Substitutions in an antibody Fv modelled against a polymorphic toxin immunity protein

The target was immunity protein 50 of a polymorphic toxin system from Granulicella aggregans, possibly a single domain of it.

Target sequence (residues written without a prefix): MQVLDIQGYSYEPSEGLLRTLNRSLVTSGGWVIDRRPISSTNYEFTLEIELRFVLDLYAGVIASGVELTRANHLAFTDLCTCRLHLKGSSELRQIIGIRLEVCFLSQQGSNALLHPGYSVA

Starting Fv (heavy chain H: and light chain L:, each numbered sequentially): VH: EVQLVQSGGGLVKPGGSLRLSCAASGITLSDYHASWVRQAPGKGLEWVSVITSSGNTAYADSVKGRFTISRDNSKNTLYLQMNSLRAEDTAVYYCARLELLQPGILGMDYWGQGTLVTVSS VL: DIQMTQSPSSLSASVGDRVTITCRASQSVSNFLNWYQQKPGKAPKLLIYAASSLQSGVPSRFSGSGSETEFTLTISSLHPDDFATYYCQQMSYDSPWTFGQGTKVEIK

Co-folded model of the target and the binder:
Amino acid sequence: MQVLDIQGYSYEPSEGLLRTLNRSLVTSGGWVIDRRPISSTNYEFTLEIELRFVLDLYAGVIASGVELTRANHLAFTDLCTCRLHLKGSSELRQIIGIRLEVCFLSQQGSNALLHPGYSVA
Amino acid sequence: EVQLVQSGGGLVKPGGSLRLSCAASGITLSDYHASWVRQAPGKGLEWVSVITSSGNTAYADSVKGRFTISRDNSKNTLYLQMNSLRAEDTAVYYCARLELLQPGILGMDYWGQGTLVTVSS
Amino acid sequence: DIQMTQSPSSLSASVGDRVTITCRASQSVSNFLNWYQQKPGKAPKLLIYAASSLQSGVPSRFSGSGSETEFTLTISSLHPDDFATYYCQQMSYDSPWTFGQGTKVEIK
Repeated sequence: MQVLDIQGYSYEPSEGLLRTLNRSLVTSGGWVIDRRPISSTNYEFTLEIELRFVLDLYAGVIASGVELTRANHLAFTDLCTCRLHLKGSSELRQIIGIRLEVCFLSQQGSNALLHPGYSVA
Repeated sequence: EVQLVQSGGGLVKPGGSLRLSCAASGITLSDYHASWVRQAPGKGLEWVSVITSSGNTAYADSVKGRFTISRDNSKNTLYLQMNSLRAEDTAVYYCARLELLQPGILGMDYWGQGTLVTVSS
Repeated sequence: DIQMTQSPSSLSASVGDRVTITCRASQSVSNFLNWYQQKPGKAPKLLIYAASSLQSGVPSRFSGSGSETEFTLTISSLHPDDFATYYCQQMSYDSPWTFGQGTKVEIK
């Protein structure tokens, strides 16, 4: 199973955005396996989706207000752009694992993550 | 400064083969998606093929199975291998960089100068 | 495939004229619509992306509008440098990406 690690950020309060994001992920055809805090400012979604729905998922993540790094935009557009060249309709049903980490910048007291777009080590 | 410098092209008989080259400077090609677009004499633009930053590819139906897009990252160069050429493949071929201009929005913001391919008995 | 149909196919205009070119998609492309300018013997140049956003270095007399299936490129006051062929292009997430057939703007 292909797994995509996604880094995003937001200046909005976590409570509302996490609810909006979860709804967007589910309505796009994703199923959320887990959602957990990984620090006081960072939350992680673990989800799965069929490749044929990855376009809707990407649109949903953008619409939720999460800002993605350039590398993550390229990874999504990579999946979207060429998904229809895959062999047979059965390959479009293949499961893509997604680990989406969101950093909430408005909740940082130390300014430790002021410029989203870098990988969490 | 970003430049896409094309080479190759020329006159070839039906059934023949030709390889087009597009050398990039001022950018690392693998940080972008890249495409070939063609224009038959006196006609409009037709998308031909894309290679993504990760190396995934897609083709227009009119060229599937005959054309192969590739990239040599060590030479920062995009290629189009054209086999089983037909008269209707006669066109000016452009390479183009795909830039992420806004979240989820791609555009062809830099183009090569074009290379003429003539397929004629 | 999404078909893109431009109107008109050609037009004649004078310097200073307001020029309007329309582009219709066979199905919704949201705002994933780009406009290009091409002069004879040259590569296309990106003018507008996301239906209405002006590319860097493009004069403000160019503007785009529309969404879904109907889009318009407007040149508010035509300059000598604007006599060219204009193409719309849908560039949805999925390839293939299709261009309109072009609109040639000629000097009257």

All structures and binding effects described here were inferred by computation, and none was observed in an experiment.

The first mutant carried L:N31->S in CDR-L1, where the asparagine made no lasting contact with the target. Predicted affinity was essentially unchanged, and the starting design remained the running best. The serine also stayed clear of the target, which probably explains the indifference. Contacts appeared elsewhere, between H:A58 and H85 and between H:P103 and I62, but brought no evident benefit.

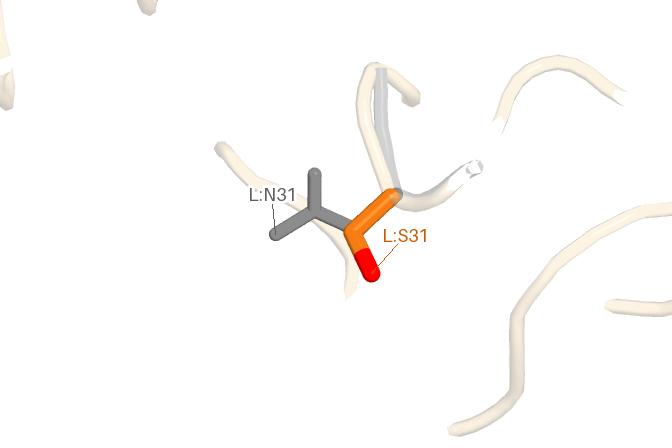
L:N31->S, with no target residue near enough to draw; close-ups show the old side chain in gray, the new one in orange and target residues in blue. Dashes in these pictures mark polar contacts in a single prediction; the text goes by what most predictions agree on, which may be fewer bonds.

In CDR-H1, H:Y32->Q replaced a tyrosine that lay against R70. This mutant was predicted to bind far more weakly and was set aside. It could not be placed on the target with confidence, so its contacts were unknown. An aromatic ring offers arginine a broad face for stacking and cation-pi attraction, which a flexible amide probably could not replace.

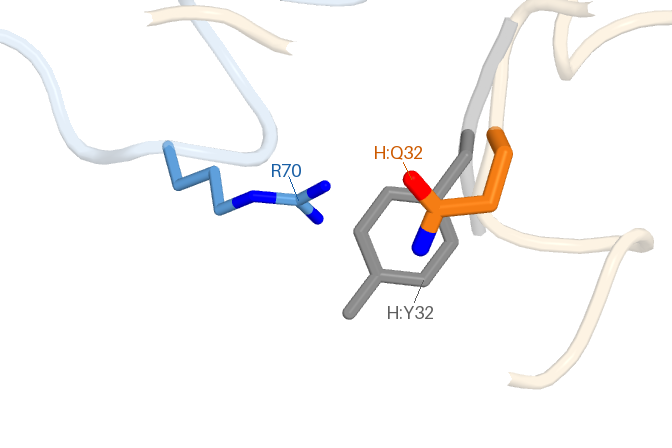
H:Y32->Q beside target residue R70.

The substitution H:L106->R changed a CDR-H3 leucine that rested on T77. Predicted affinity was much lower, and the running best stood. No reliable complex emerged. Leucine can cover the methyl group of a threonine at little cost, whereas arginine may have been too long for the space and too costly to strip of water.

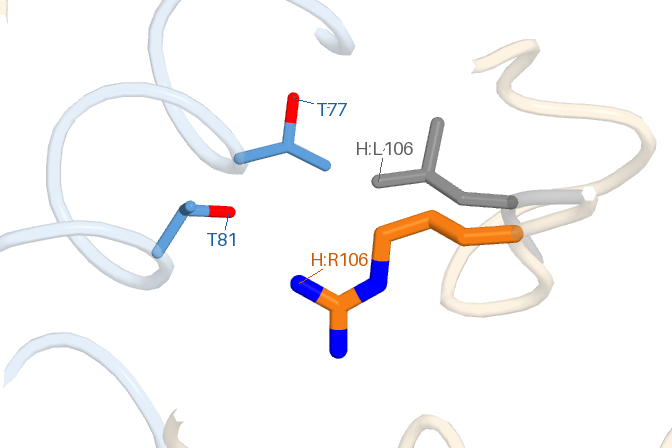
H:L106->R laid onto the earlier design's pose, with T77 and T81.

The next mutant combined H:H33->N in CDR-H1 with L:Y93->R in CDR-L3. The histidine had touched L74 and D78 and hydrogen-bonded to T77. The tyrosine had lain against L55, Y58 and C80, with a backbone hydrogen bond to T81. The pair was predicted to bind much more weakly and was dropped. Its binding mode was uncertain. Both substitutions removed a ring from the interface, and one brought charge to a largely nonpolar patch, but their effects could not be separated.

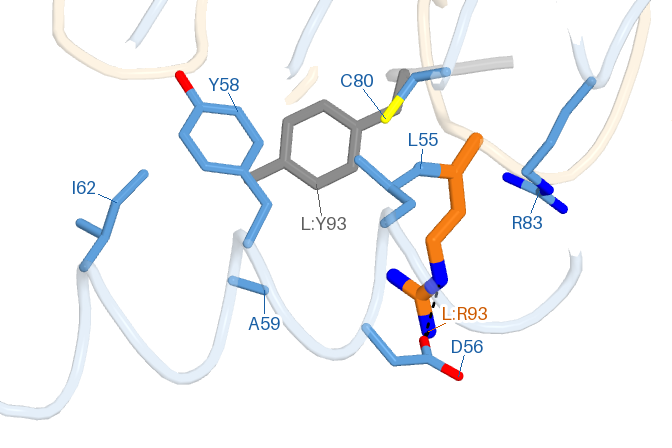
L:Y93->R among target residues including L55, Y58, C80 and R83.

H:T52->E in CDR-H2 was paired with H:L100->F in CDR-H3. The threonine had sat against D78 and hydrogen-bonded to it, while the leucine had touched H73. Predicted affinity fell far below that of the running best, and neither substitution was kept. There was no trustworthy pose to inspect. Glutamate would be expected to repel D78, and phenylalanine might have crowded the helix around H73; either could have been responsible.

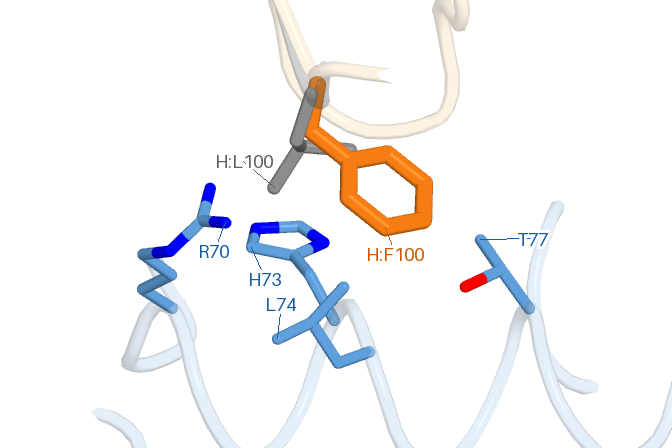
H:L100->F laid onto the earlier design's pose, with R70, H73, L74 and T77.

L:Y93->S, made alone, removed the ring that covered L55, Y58 and C80 at a position also bonded to T81 through the backbone. The mutant was predicted to bind far more weakly and was discarded. Its position on the target was unresolved. Serine retains a hydroxyl and can make the same backbone bonds, so the loss suggested that the large aromatic surface was what mattered.

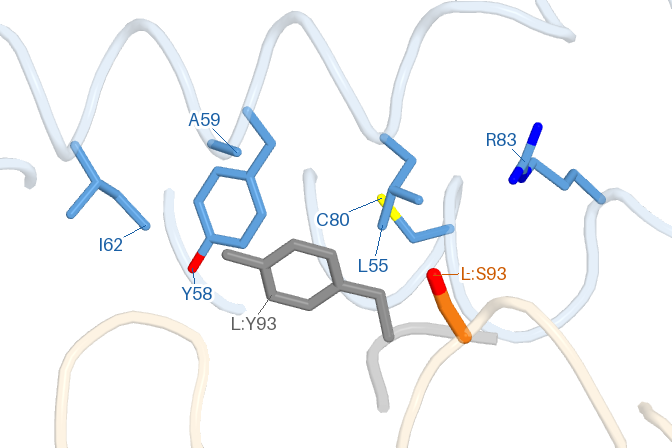
L:Y93->S laid onto the earlier design's pose, with neighbours including L55, Y58 and C80.

H:D31->Y altered a CDR-H1 aspartate whose contact with R70 was a backbone hydrogen bond. Predicted affinity was higher, and this mutant became the running best. The tyrosine only grazed R70 and L74, but the Fv shifted on the target. Framework residue H:W47 reached L84, H:K64 reached H85, and L:Y93 met T77 while giving up Y58 and its bond to T81. L:D94 also left L84. The gain may have come from this resettling, since the new ring's own contacts hardly explained it.

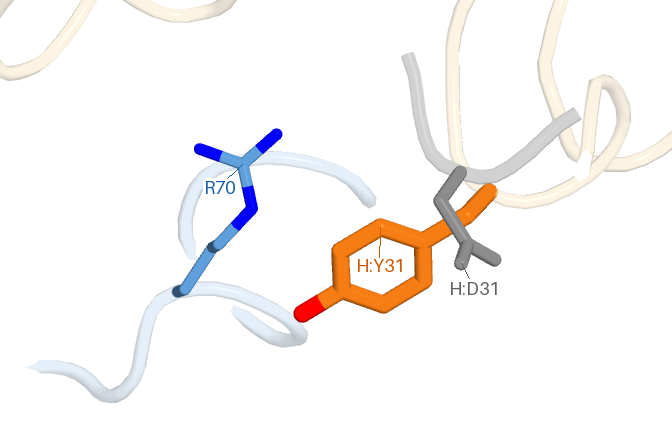
H:D31->Y beside target residue R70.

On that background, H:G104->P replaced a CDR-H3 glycine that made a backbone hydrogen bond to Y58. The mutant was predicted to bind more tightly and took over as the running best, carrying both H:Y31 and H:P104. In place of the hydrogen bond, the proline ring pressed against L55 and Y58. H:L100 gained L74 and T77, and L:Y93 settled against T81, although H:V50, H:K64 and H:L106 lost their contacts with T81, H85 and T77, respectively. Proline probably helped by covering a hydrophobic patch, and it may also have stiffened the loop, reducing the entropy lost on binding.

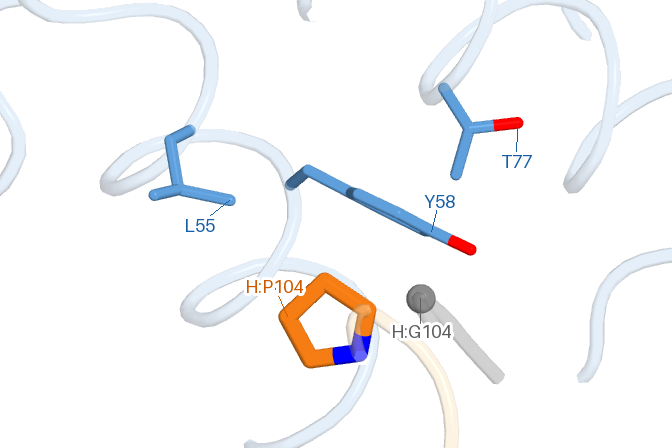
H:G104->P with target residues L55, Y58 and T77.

L:D94->E lengthened by one methylene a CDR-L3 side chain that formed a salt bridge with R83. Predicted affinity was much lower, so the aspartate stayed. Glutamate still made the salt bridge, but its surroundings changed: H:W47 lost L84, H:T52 lost T81 and H:L100 lost T77. In exchange, H:P104 reached I62, L:Y93 regained Y58 and L:S95 bonded to the backbone of T81. Accommodating the longer chain may have disturbed the fit, although these exchanges did not clearly account for so large a loss.

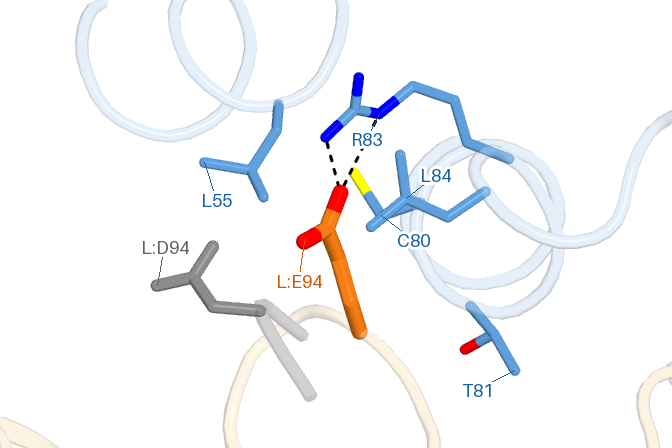
L:D94->E with the old binder laid onto the new pose, showing R83 and neighbours including T81 and L84.

The substitution L:Y93->E was made where the tyrosine now touched L55, T77, C80 and T81. This mutant was predicted to bind much more weakly than the running best and was not retained. No dependable pose was found. Like serine, glutamate lacked the ring, and it would also have put a charge against mostly uncharged surface. The proximity of R83 apparently did not compensate.

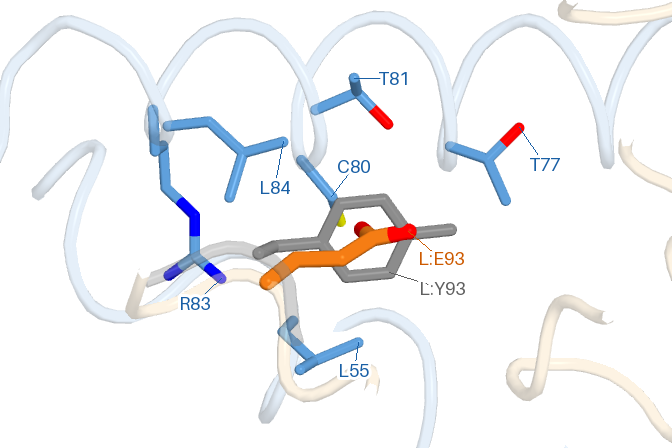
L:Y93->E with L55, T77, C80, T81, R83 and L84.

L:S95->W enlarged a CDR-L3 residue that had bonded to T81 in the starting design but now only brushed L84. Predicted affinity dropped steeply, leaving the running best unchanged. The tryptophan lay against L84 and K87 and made a backbone hydrogen bond to K87. However, H:W47 lost L84, and H:S54 lost its backbone bond to D78. The bulky ring seemed to have won peripheral contacts at the expense of more valuable ones.

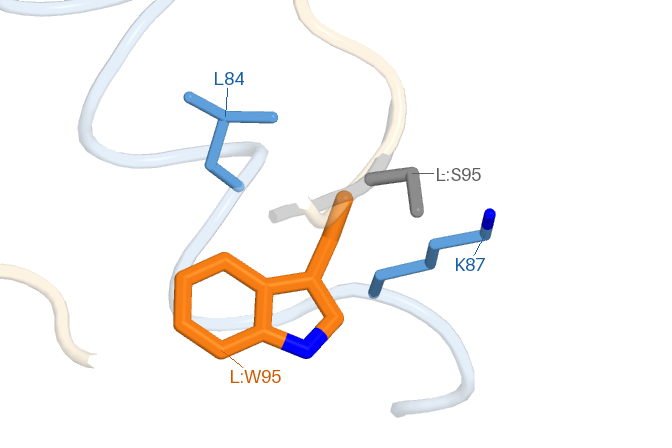
L:S95->W with target residues L84 and K87.

Another mutant joined H:E99->V in CDR-H3 to L:Y93->D. The glutamate had formed a salt bridge with R70, and the tyrosine had covered L55, T77, C80 and T81. Far weaker binding was predicted, and the pair was rejected. The complex could not be modelled with confidence. Valine cannot form a salt bridge, but losing the tyrosine had already been very costly alone, so this result said little about H:E99 itself.

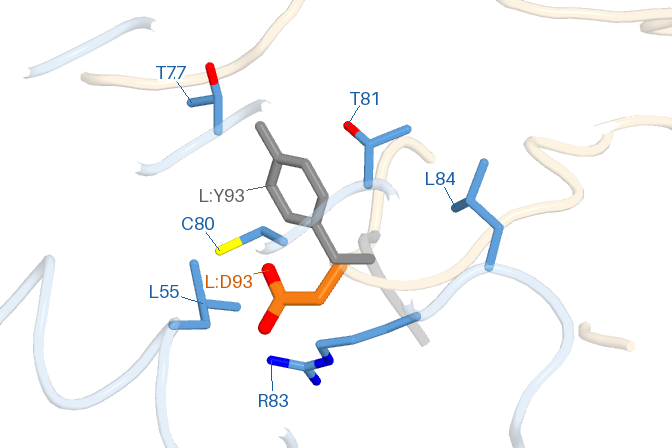
L:Y93->D laid onto the earlier design's pose, with neighbours including L55, T77, C80 and T81.

L:S95->Y put a different aromatic residue in place of the serine that skimmed L84. Its predicted affinity was far lower, and the serine was kept. Tyrosine made only glancing contact with L84. H:T57 gained a backbone hydrogen bond to H85, but H:L100 left T77, L:Y93 left T81, and the backbone bond from H:S54 to D78 disappeared, as it had with tryptophan. Bulk here appeared to unseat the Fv from the helix carrying those residues.

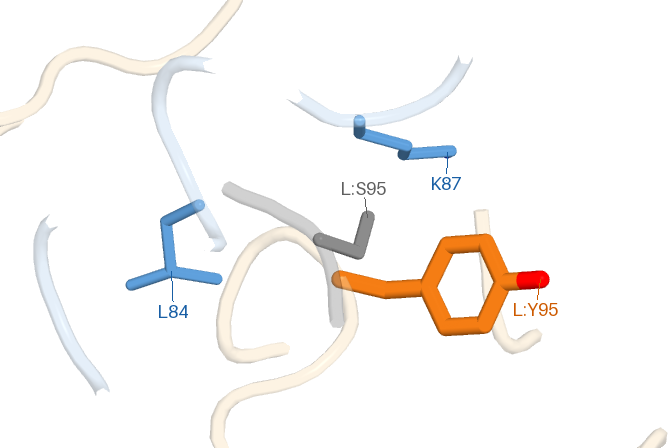
L:S95->Y with target residues L84 and K87.

The reversion H:Y31->D was combined with L:S95->G. In the running best, the tyrosine made a backbone hydrogen bond to R70, and the serine lightly touched L84. The mutant was predicted to bind more tightly and became the running best, with H:P104 retained. Aspartate kept the backbone bond, and glycine just approached R83 and L84. H:L100 gained R70, while L:Y93 lost T77. Glycine may have eased the fit of CDR-L3, and aspartate may have suited the positive charge of R70, but neither could be credited alone. The earlier advantage of H:Y31 may have depended on its background.

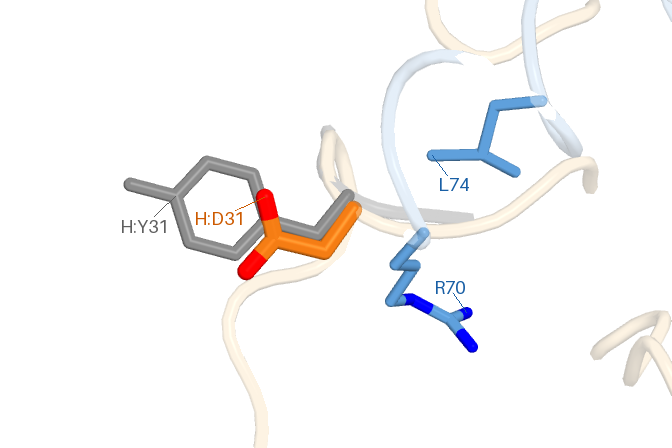
H:Y31->D with target residues R70 and L74.

H:G107->A in CDR-H3 was then tested with L:N31->S. Neither original residue had a persistent target contact. Predicted affinity stayed about level, and the substitutions were not adopted. Neither replacement engaged the target, and H:L100 lost R70 without apparent penalty. Small changes seemed to be tolerated at these positions outside the contact surface.

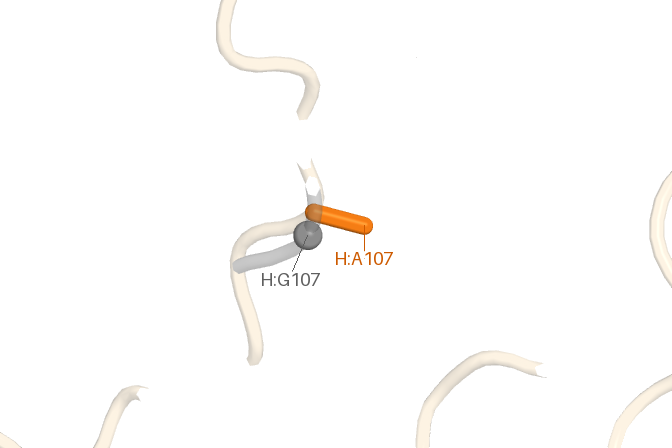
H:G107->A, with no target residue close enough to draw.

H:E99->Q and L:G95->V together changed the salt-bridge partner of R70 and the glycine bordering R83 and L84. This mutant was predicted to bind far more weakly and was abandoned. It yielded no credible pose. Glutamine preserves the shape of glutamate but removes its charge, while branched valine adds bulk where larger residues had already been unfavorable. Either or both could have caused the loss.

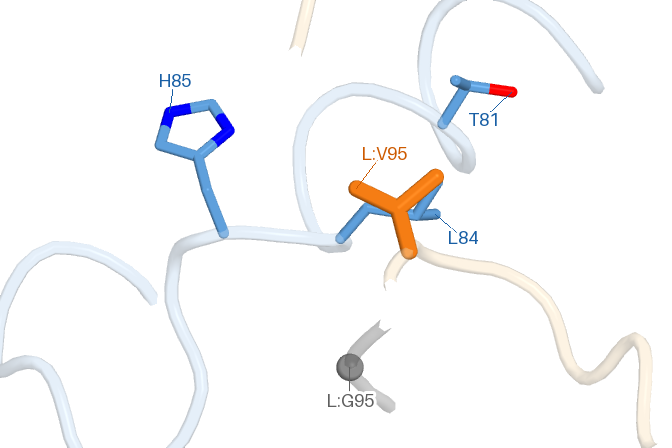
L:G95->V laid onto the earlier design's pose, with T81, L84 and H85.

H:D31->F was combined with H:T52->A. The aspartate had bonded to R70 through the backbone, and the threonine had hydrogen-bonded to D78 while touching both D78 and T81. Predicted affinity was lower, so the running best stood. Phenylalanine preserved the backbone bond. Alanine still touched D78 but lost the hydrogen bond and the contact with T81, while H:H33 gained packing against T77. The missing hydroxyl was a plausible cause, though a contribution from phenylalanine could not be excluded.

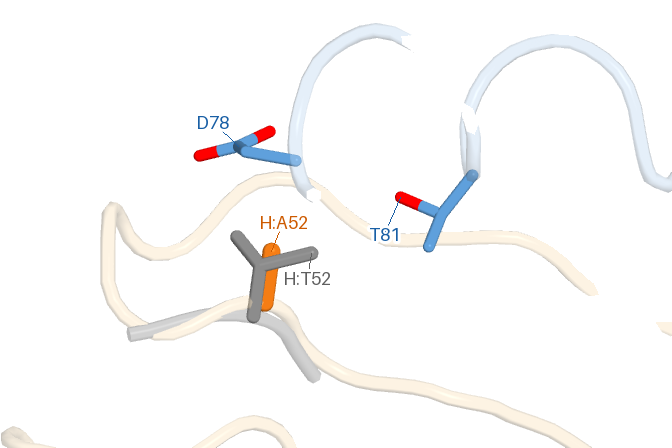
H:T52->A with target residues D78 and T81.

The best design overall was the mutant that restored H:D31 and introduced L:G95. It differed from the start only by H:G104->P and L:S95->G, had a confidently modelled interface, and was predicted to bind far more tightly than the starting Fv.

Final Fv: VH: EVQLVQSGGGLVKPGGSLRLSCAASGITLSDYHASWVRQAPGKGLEWVSVITSSGNTAYADSVKGRFTISRDNSKNTLYLQMNSLRAEDTAVYYCARLELLQPPILGMDYWGQGTLVTVSS VL: DIQMTQSPSSLSASVGDRVTITCRASQSVSNFLNWYQQKPGKAPKLLIYAASSLQSGVPSRFSGSGSETEFTLTISSLHPDDFATYYCQQMSYDGPWTFGQGTKVEIK

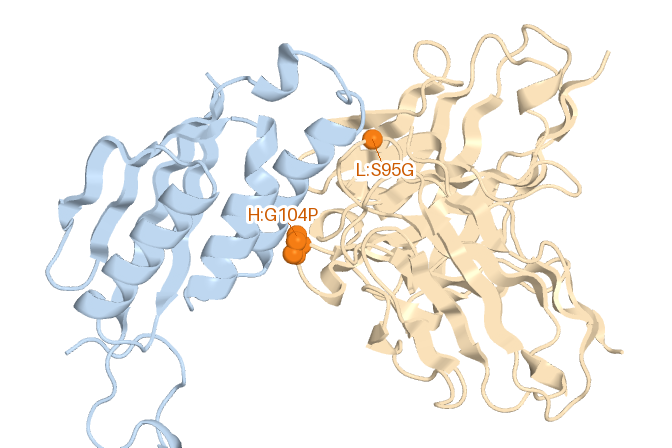
The final complex, with the target in pale blue, the binder in pale orange and side chains that differ from the start as orange spheres.

The predictions favored a binder that followed the helical surface from R70 to L84 and covered the neighbouring L55 and Y58. The clearest needs were aromatic rings at H:Y32, against R70, and at L:Y93, against L55, C80 and T81. Proline at H:104 suited L55 and Y58 better than glycine. Further packing came from H:L100 and H:P103 around H73, H:L106 on T77, H:V50 on T81, L:F32 on L55, and H:W47, H:A58 and L:W97 on L84.

Polar partners completed the modelled interface. R83 was better served by the short aspartate of L:D94 than by glutamate. R70 paired with H:E99, D78 took hydrogen bonds from the small polar residues H:T52, H:S54 and H:N56, and H:H33 bonded to T77. The predictions were consistent with keeping these residues, although H:H33, H:T52 and H:E99 were changed only in pairs, and H:S54 and H:N56 were never varied.

The predictions also favored a very small residue at L:95, and argued against large rings there, arginine at H:106, and small polar or charged replacements for L:Y93. Added contacts or a preserved salt bridge were not enough to raise predicted affinity when the fit of the surrounding loops was disturbed.